Client: The target is a pentatricopeptide repeat-containing protein from Sesamum: MINQGLRPDVVTYNNLISGLCKMQRIQEAYNLFEKLESEGVRPDTITYNILIGYYCKAGLFEQAYALLDRGVASGLTPNTVTWHILVTNLLKRVTRRVEYRSDLN

The starting nanobody, numbered sequentially, is: QVQLQESGGGLVQAGGSLRLSCAASGNTSGISYTGWYRQAPGKEREFVAGIIRSLTGYADSVKGRFTISRDNAKNTVYLQMNSLKPEDTAVYYCAAVVASPERIYWGQGTQVTVSS

Predicted starting complex, target first:
Amino acid sequence: MINQGLRPDVVTYNNLISGLCKMQRIQEAYNLFEKLESEGVRPDTITYNILIGYYCKAGLFEQAYALLDRGVASGLTPNTVTWHILVTNLLKRVTRRVEYRSDLN
Amino acid sequence: QVQLQESGGGLVQAGGSLRLSCAASGNTSGISYTGWYRQAPGKEREFVAGIIRSLTGYADSVKGRFTISRDNAKNTVYLQMNSLKPEDTAVYYCAAVVASPERIYWGQGTQVTVSS
Repeated sequence: MINQGLRPDVVTYNNLISGLCKMQRIQEAYNLFEKLESEGVRPDTITYNILIGYYCKAGLFEQAYALLDRGVASGLTPNTVTWHILVTNLLKRVTRRVEYRSDLN
Repeated sequence: QVQLQESGGGLVQAGGSLRLSCAASGNTSGISYTGWYRQAPGKEREFVAGIIRSLTGYADSVKGRFTISRDNAKNTVYLQMNSLKPEDTAVYYCAAVVASPERIYWGQGTQVTVSS
């Protein structure tokens, strides 16, 4: 049994999800994300950005868009990091040089 | 498979406004990103504004003056350009990206001329 001071929070889950994504184990990262929600821990914008980024790197843009929509439906506001993750990965895959800088303010 | 038609360009006095339209036709269901770009004489084409799903992004030089928006029912993306300056003079192009298959499509461009 986990005592009160060792209970996983969203930061702990984000680190685990990121670690799995870095090892190219994106399905296991997604399963951990689903477990997080089932245990009542609320995902944050960082949670979604991690998964969106690694789905995009794998070319799984429909899954990345579904995650974006899910985060918005849950009340999260995507940020400029979310923009850069989606646009950077999408444009890299179309083999043309396209500039897309946005102000980070 | 996707055709883009820009419209709404023209000649305008500094401080004025224009609204550009980028109407998409053909097999448009796969469009994931639409962006506005501009090219002034002797310069490289540069990013102006873009939209992907619910997210928008702007070049620093136009932020606060330009607004991108989308009407999905009309398959049209708009660029509202306010407080226009002579340095905004350029040919404006829209681009649309389909992720599967990975393709980028460009319009033919519309001239915007801002006189002082």

Consultant: Every structure and outcome here is computed; none comes from measurement.

Client: The first design has R to Q at position 53, in CDR2. The binder's R53 lies against the target's Y65 and L68 and forms a salt bridge with D69. Is binding better, or not?

Consultant: Not. It's predicted to be far worse, with no reliable pose. Glutamine is shorter and neutral, so losing the salt bridge probably matters.

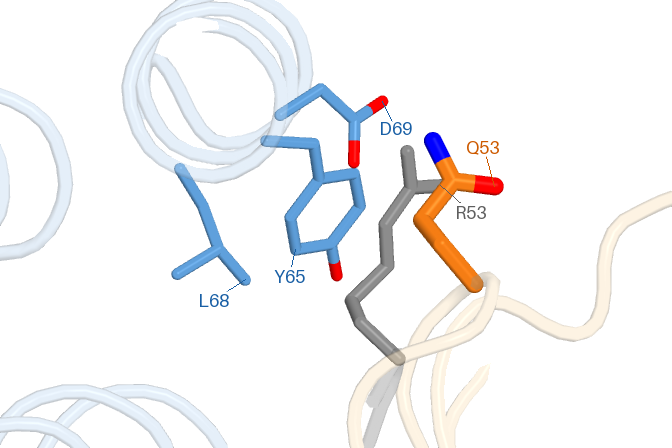
R to Q at position 53 near Y65, L68 and D69, with the old side chain gray, the new one orange and target residues blue. These views use one predicted model apiece and draw its polar contacts as dashes; the description keeps to bonds found in a majority of the models.

Client: Nearby, L55 rests on the target's P78, T82 and W83. After L to G at position 55, how well does the nanobody bind?

Consultant: Probably far less well. No convincing complex emerges, perhaps because glycine leaves that largely hydrophobic patch unfilled.

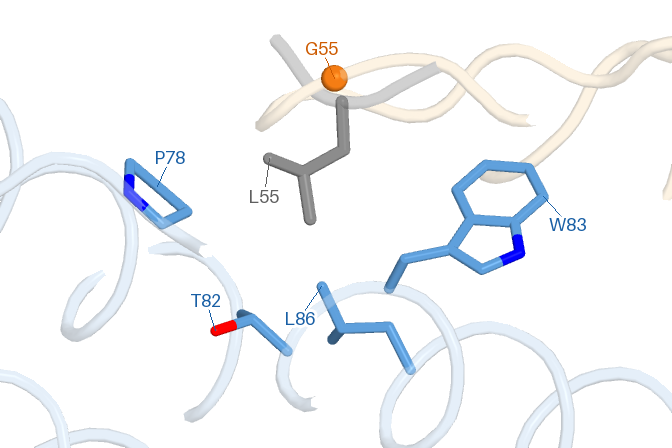
L to G at position 55, overlaid on the earlier pose, near target P78, T82 and W83.

Client: Take G to K at position 57 with A to N at position 99, in CDR3. G57 grazes the target's W83, and A99 contacts its F61. Do these mutations reduce affinity?

Consultant: No, they raise predicted affinity, making this the running best. K57 lies against W83, while N99 keeps F61 and hydrogen-bonds to the target's Y65. Either could be responsible.

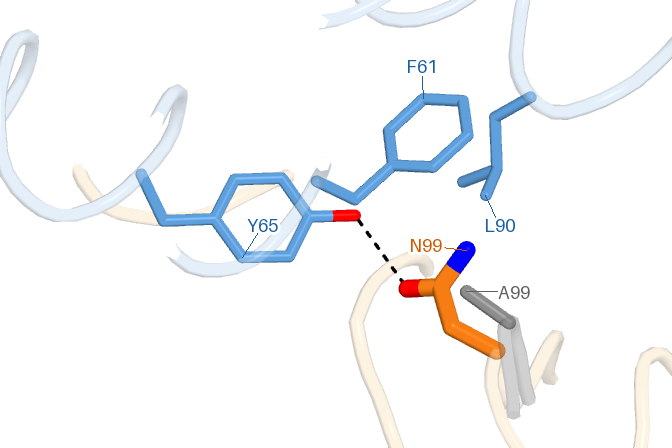
A to N at position 99, near target F61, Y65 and L90.

Client: Next come S to F at position 32, in CDR1, and Y to E at position 105. S32 touches and hydrogen-bonds to the target's Y65; Y105 has no consistent contact. Is binding better?

Consultant: No, it's predicted to be far worse, and the pose is uncertain. Phenylalanine cannot make that hydrogen bond and may crowd the site, but either mutation could be at fault.

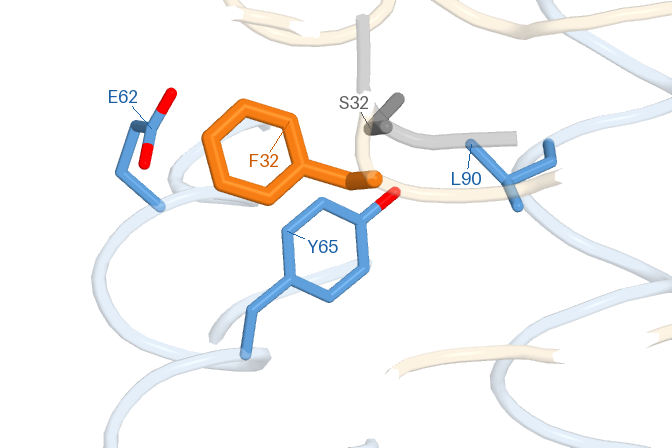
S to F at position 32, near target E62, Y65 and L90.

Client: In CDR3, E102 forms a salt bridge with the target's R93. How well does it bind after E to R at position 102?

Consultant: Probably far less well. The nanobody shifts: R102 meets the target's L90, K92 and N89 backbone, while the binder's Y33 loses target V87 and L90. Repulsion from R93 may drive the move.

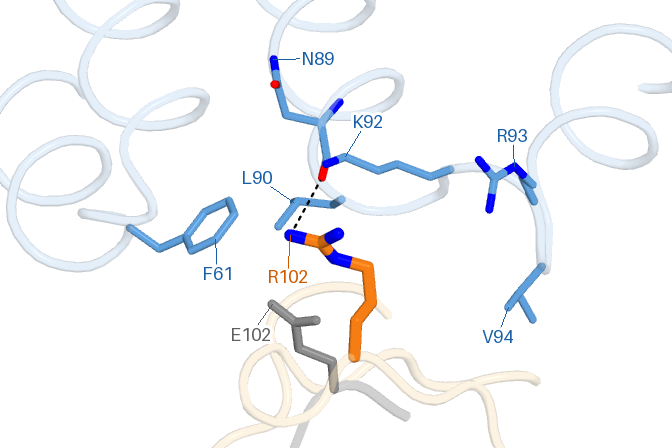
E to R at position 102, near target N89, L90, K92 and R93.

Client: In the running best, L55 touches the target's L68, P78, T82 and W83. Does L to M at position 55 reduce affinity?

Consultant: Yes, the predicted drop is large. Methionine touches the same residues, so the contacts don't explain it; leucine's branched shape may fit better.

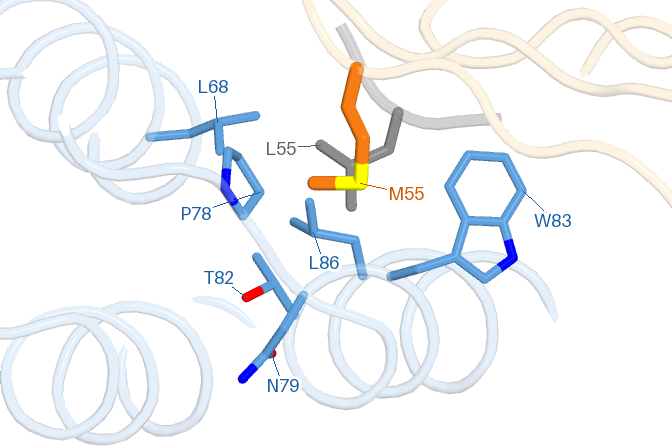
L to M at position 55, near target L68, P78, T82 and W83.

Client: Y33, in CDR1, sits against the target's W83, V87, L90 and L91. Is binding better after Y to W at position 33?

Consultant: It's predicted to be far worse, with no dependable pose. The larger ring system may not fit.

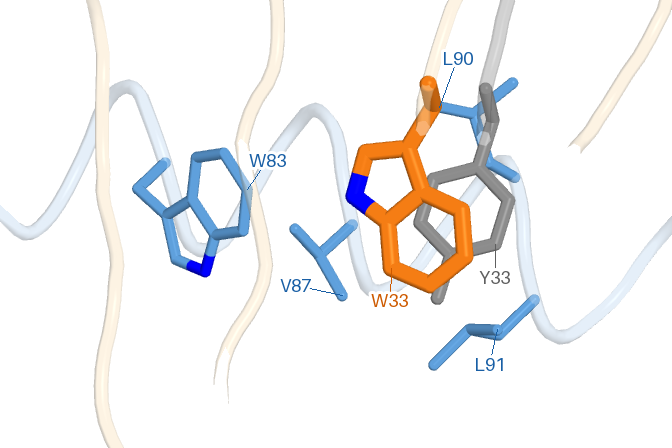
Y to W at position 33, near target W83, V87, L90 and L91.

Client: S32 has its hydrogen bond to the target's Y65. How well does it bind after S to D at position 32?

Consultant: Probably better, and this becomes the running best. D32 keeps the bond and reaches the target's L90. The binder's N99 gains L90 but loses its Y65 bond, and Y33 leaves L90. A small hydrogen-bond acceptor seems to suit this spot.

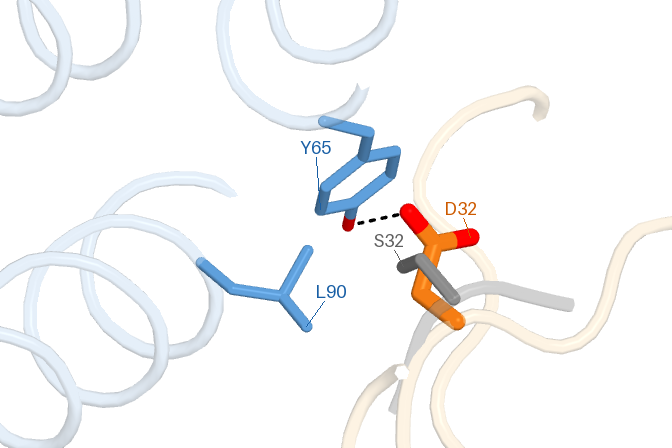
S to D at position 32, near target Y65 and L90.

Client: Consider R to F at position 53 with I to L at position 104. R53 pairs with the target's D69, and I104 contacts its V94. Does affinity fall?

Consultant: Yes, predicted affinity falls. F53 touches the target's Y65, L68 and D69 without a salt bridge, and L104 only brushes V94. Both losses could contribute.

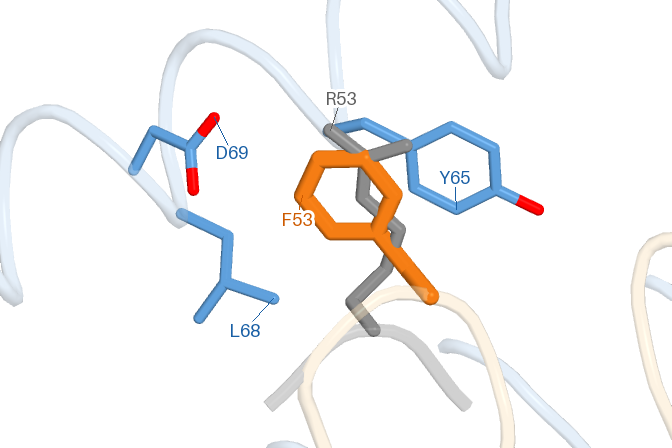
R to F at position 53, near target Y65, L68 and D69.

Client: E102 now touches the target's V94 as well as pairing with R93. On this background, is binding better after E to R at position 102?

Consultant: No, it's predicted to be worse. R102 reaches the target's F61, L90 and V94, while the binder's N99 loses F61 and L90. Positive charge beside R93 is the likely problem.

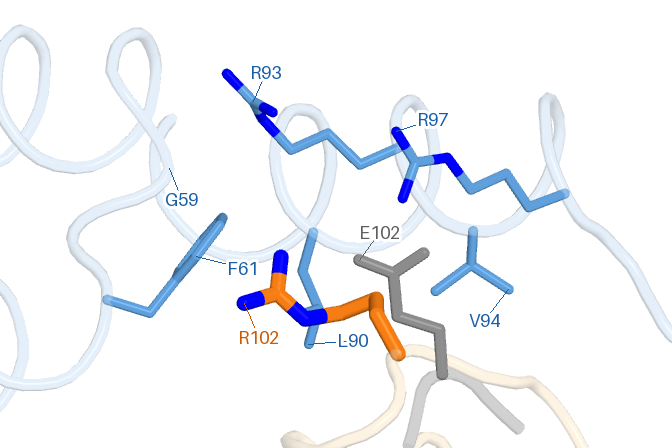
E to R at position 102, near target F61, L90, R93 and V94.

Client: P101, in CDR3, makes no lasting target contact. How well does it bind after P to E at position 101?

Consultant: Probably better, so the mutation joins the running best. E101 only skims the target's R97, but the binder's N99 gains R93 and its I104 gains target L104, while E102 loses V94. Negative charge near those arginines, or a freer loop, may help.

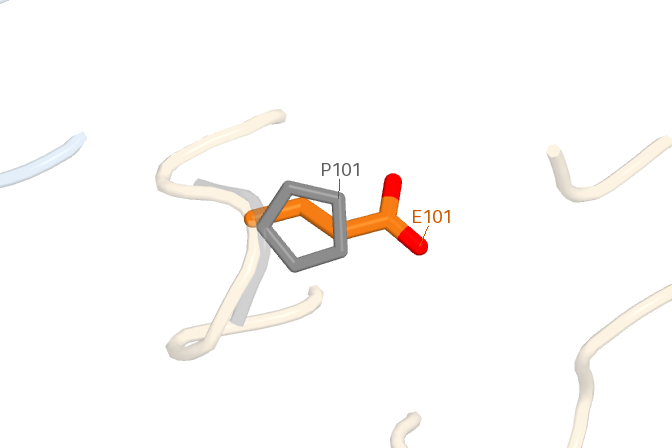
P to E at position 101, with no target residue close enough to draw.

Client: Does L to F at position 55, where leucine covers the target's L68, P78, T82 and W83, reduce affinity?

Consultant: Yes, the prediction is lower. F55 loses L68, suggesting that a flat ring fits poorly. The binder's R103 also ends up beside the target's like-charged R97.

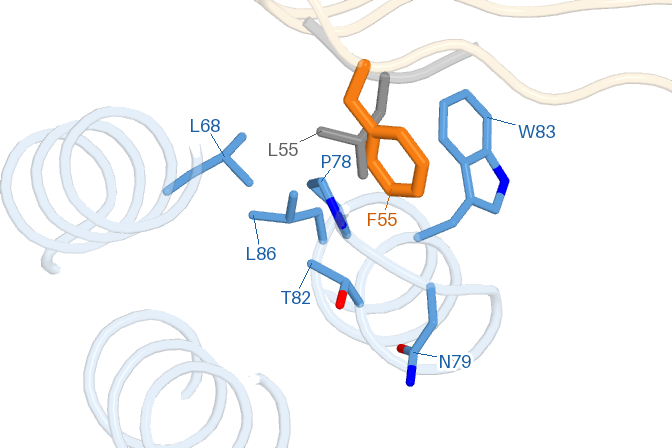
L to F at position 55, near target L68, P78, T82 and W83.

Client: What about Y to F at position 33 with I to F at position 51? Y33 contacts the target's W83 and V87; I51 hardly reaches W83. Better, or not?

Consultant: Not. Predicted binding is worse. F33 keeps W83 but loses V87, and F51 stays peripheral. Tyrosine's hydroxyl may matter, though the mutations can't be separated.

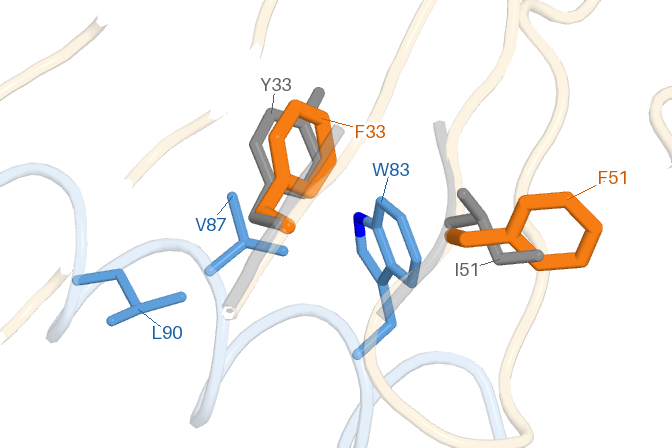
Y to F at position 33 and I to F at position 51, near target W83, V87 and L90.

Client: I52 rests on the target's W83, which T56 only grazes. After I to Y at position 52 and T to D at position 56, how well does it bind?

Consultant: Probably far less well, with no trustworthy pose. Tyrosine may crowd the interface, or aspartate may disturb CDR2.

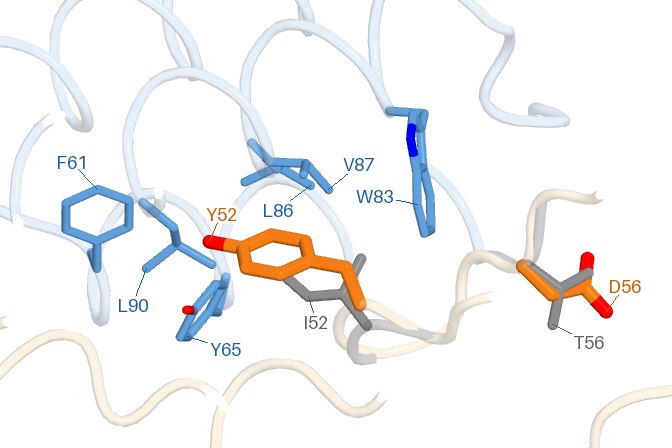
I to Y at position 52 and T to D at position 56, overlaid on the earlier pose, near target Y65, W83 and L86.

Client: Does Y to T at position 33, where tyrosine meets the target's W83 and V87, reduce affinity?

Consultant: Yes, sharply in the prediction, and no clear pose remains. Threonine is probably too short to cover that hydrophobic surface.

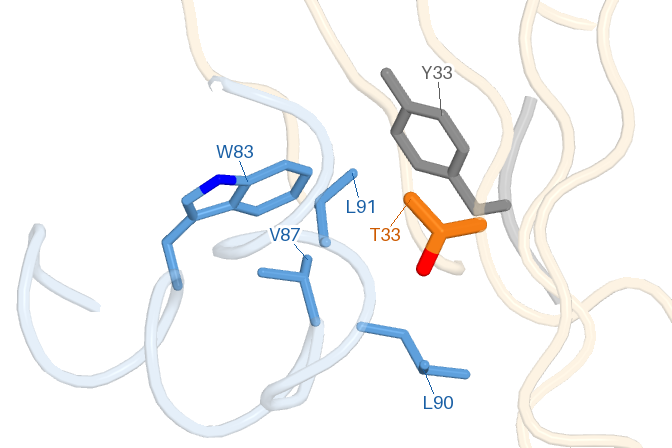
Y to T at position 33, near target W83, V87, L90 and L91.

Client: Now take I to F at position 52 with R to M at position 53. I52 touches the target's W83, and R53 its Y65, L68 and D69. Is binding better?

Consultant: It's predicted to be far worse. F52 spreads across the target's Y65, W83, L86, V87 and L90, but M53 loses the salt bridge, and the binder's D32, L55 and I104 shed contacts. Crowding, lost charge or both may be responsible.

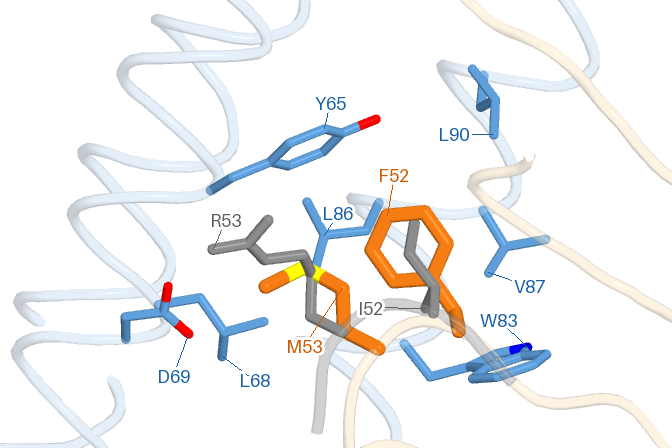
I to F at position 52 and R to M at position 53, near target Y65, D69, W83 and L90.

Client: E102 lies against the target's R93 and R97, forming a salt bridge with R93. How well does it bind after E to S at position 102?

Consultant: Probably about as well, and the running best stays. S102 just brushes the target's R93 and V94. The salt bridge seems dispensable here, so arginine's cost may come from its charge or bulk.

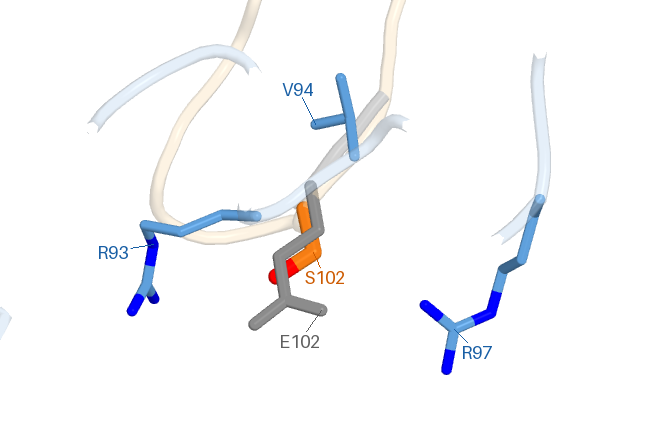
E to S at position 102, near target R93, V94 and R97.

Client: Which design is best overall?

Consultant: The one carrying S to D at position 32, G to K at position 57, A to N at position 99 and P to E at position 101. It has a confidently modelled interface and is predicted to bind far better than the start: QVQLQESGGGLVQAGGSLRLSCAASGNTSGIDYTGWYRQAPGKEREFVAGIIRSLTKYADSVKGRFTISRDNAKNTVYLQMNSLKPEDTAVYYCAAVVNSEERIYWGQGTQVTVSS

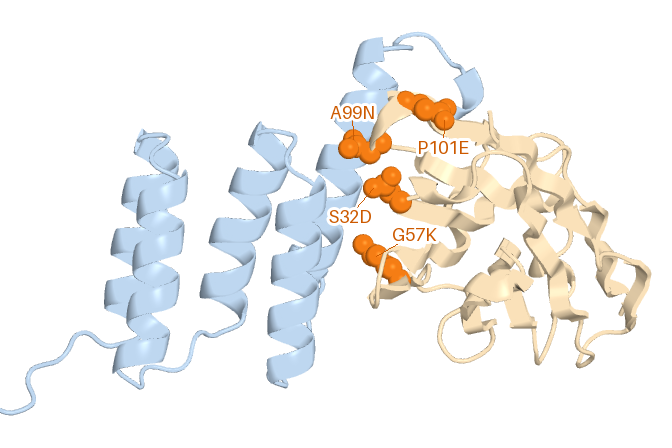
The final complex, with the target pale blue, the binder pale orange and side chains that differ from the start as orange spheres.

Client: What does this target want from a binder?

Consultant: The predictions favor closely fitted side chains on the target's hydrophobic surface around W83: the binder's Y33, I52 and especially L55. Beside the target's Y65, they favor a small acceptor, D32, and R53 reaching to D69. K57 and N99 help as a pair. Near the target's R93 and R97, they favor glutamate at binder position 101 and accept glutamate or serine at 102.

They argue against arginine at 102, removing the charge at 53, and either shrinking or enlarging the side chains at 33 and 55. Aromatics at 32 and 52 also look unpromising, though those appear only alongside other mutations.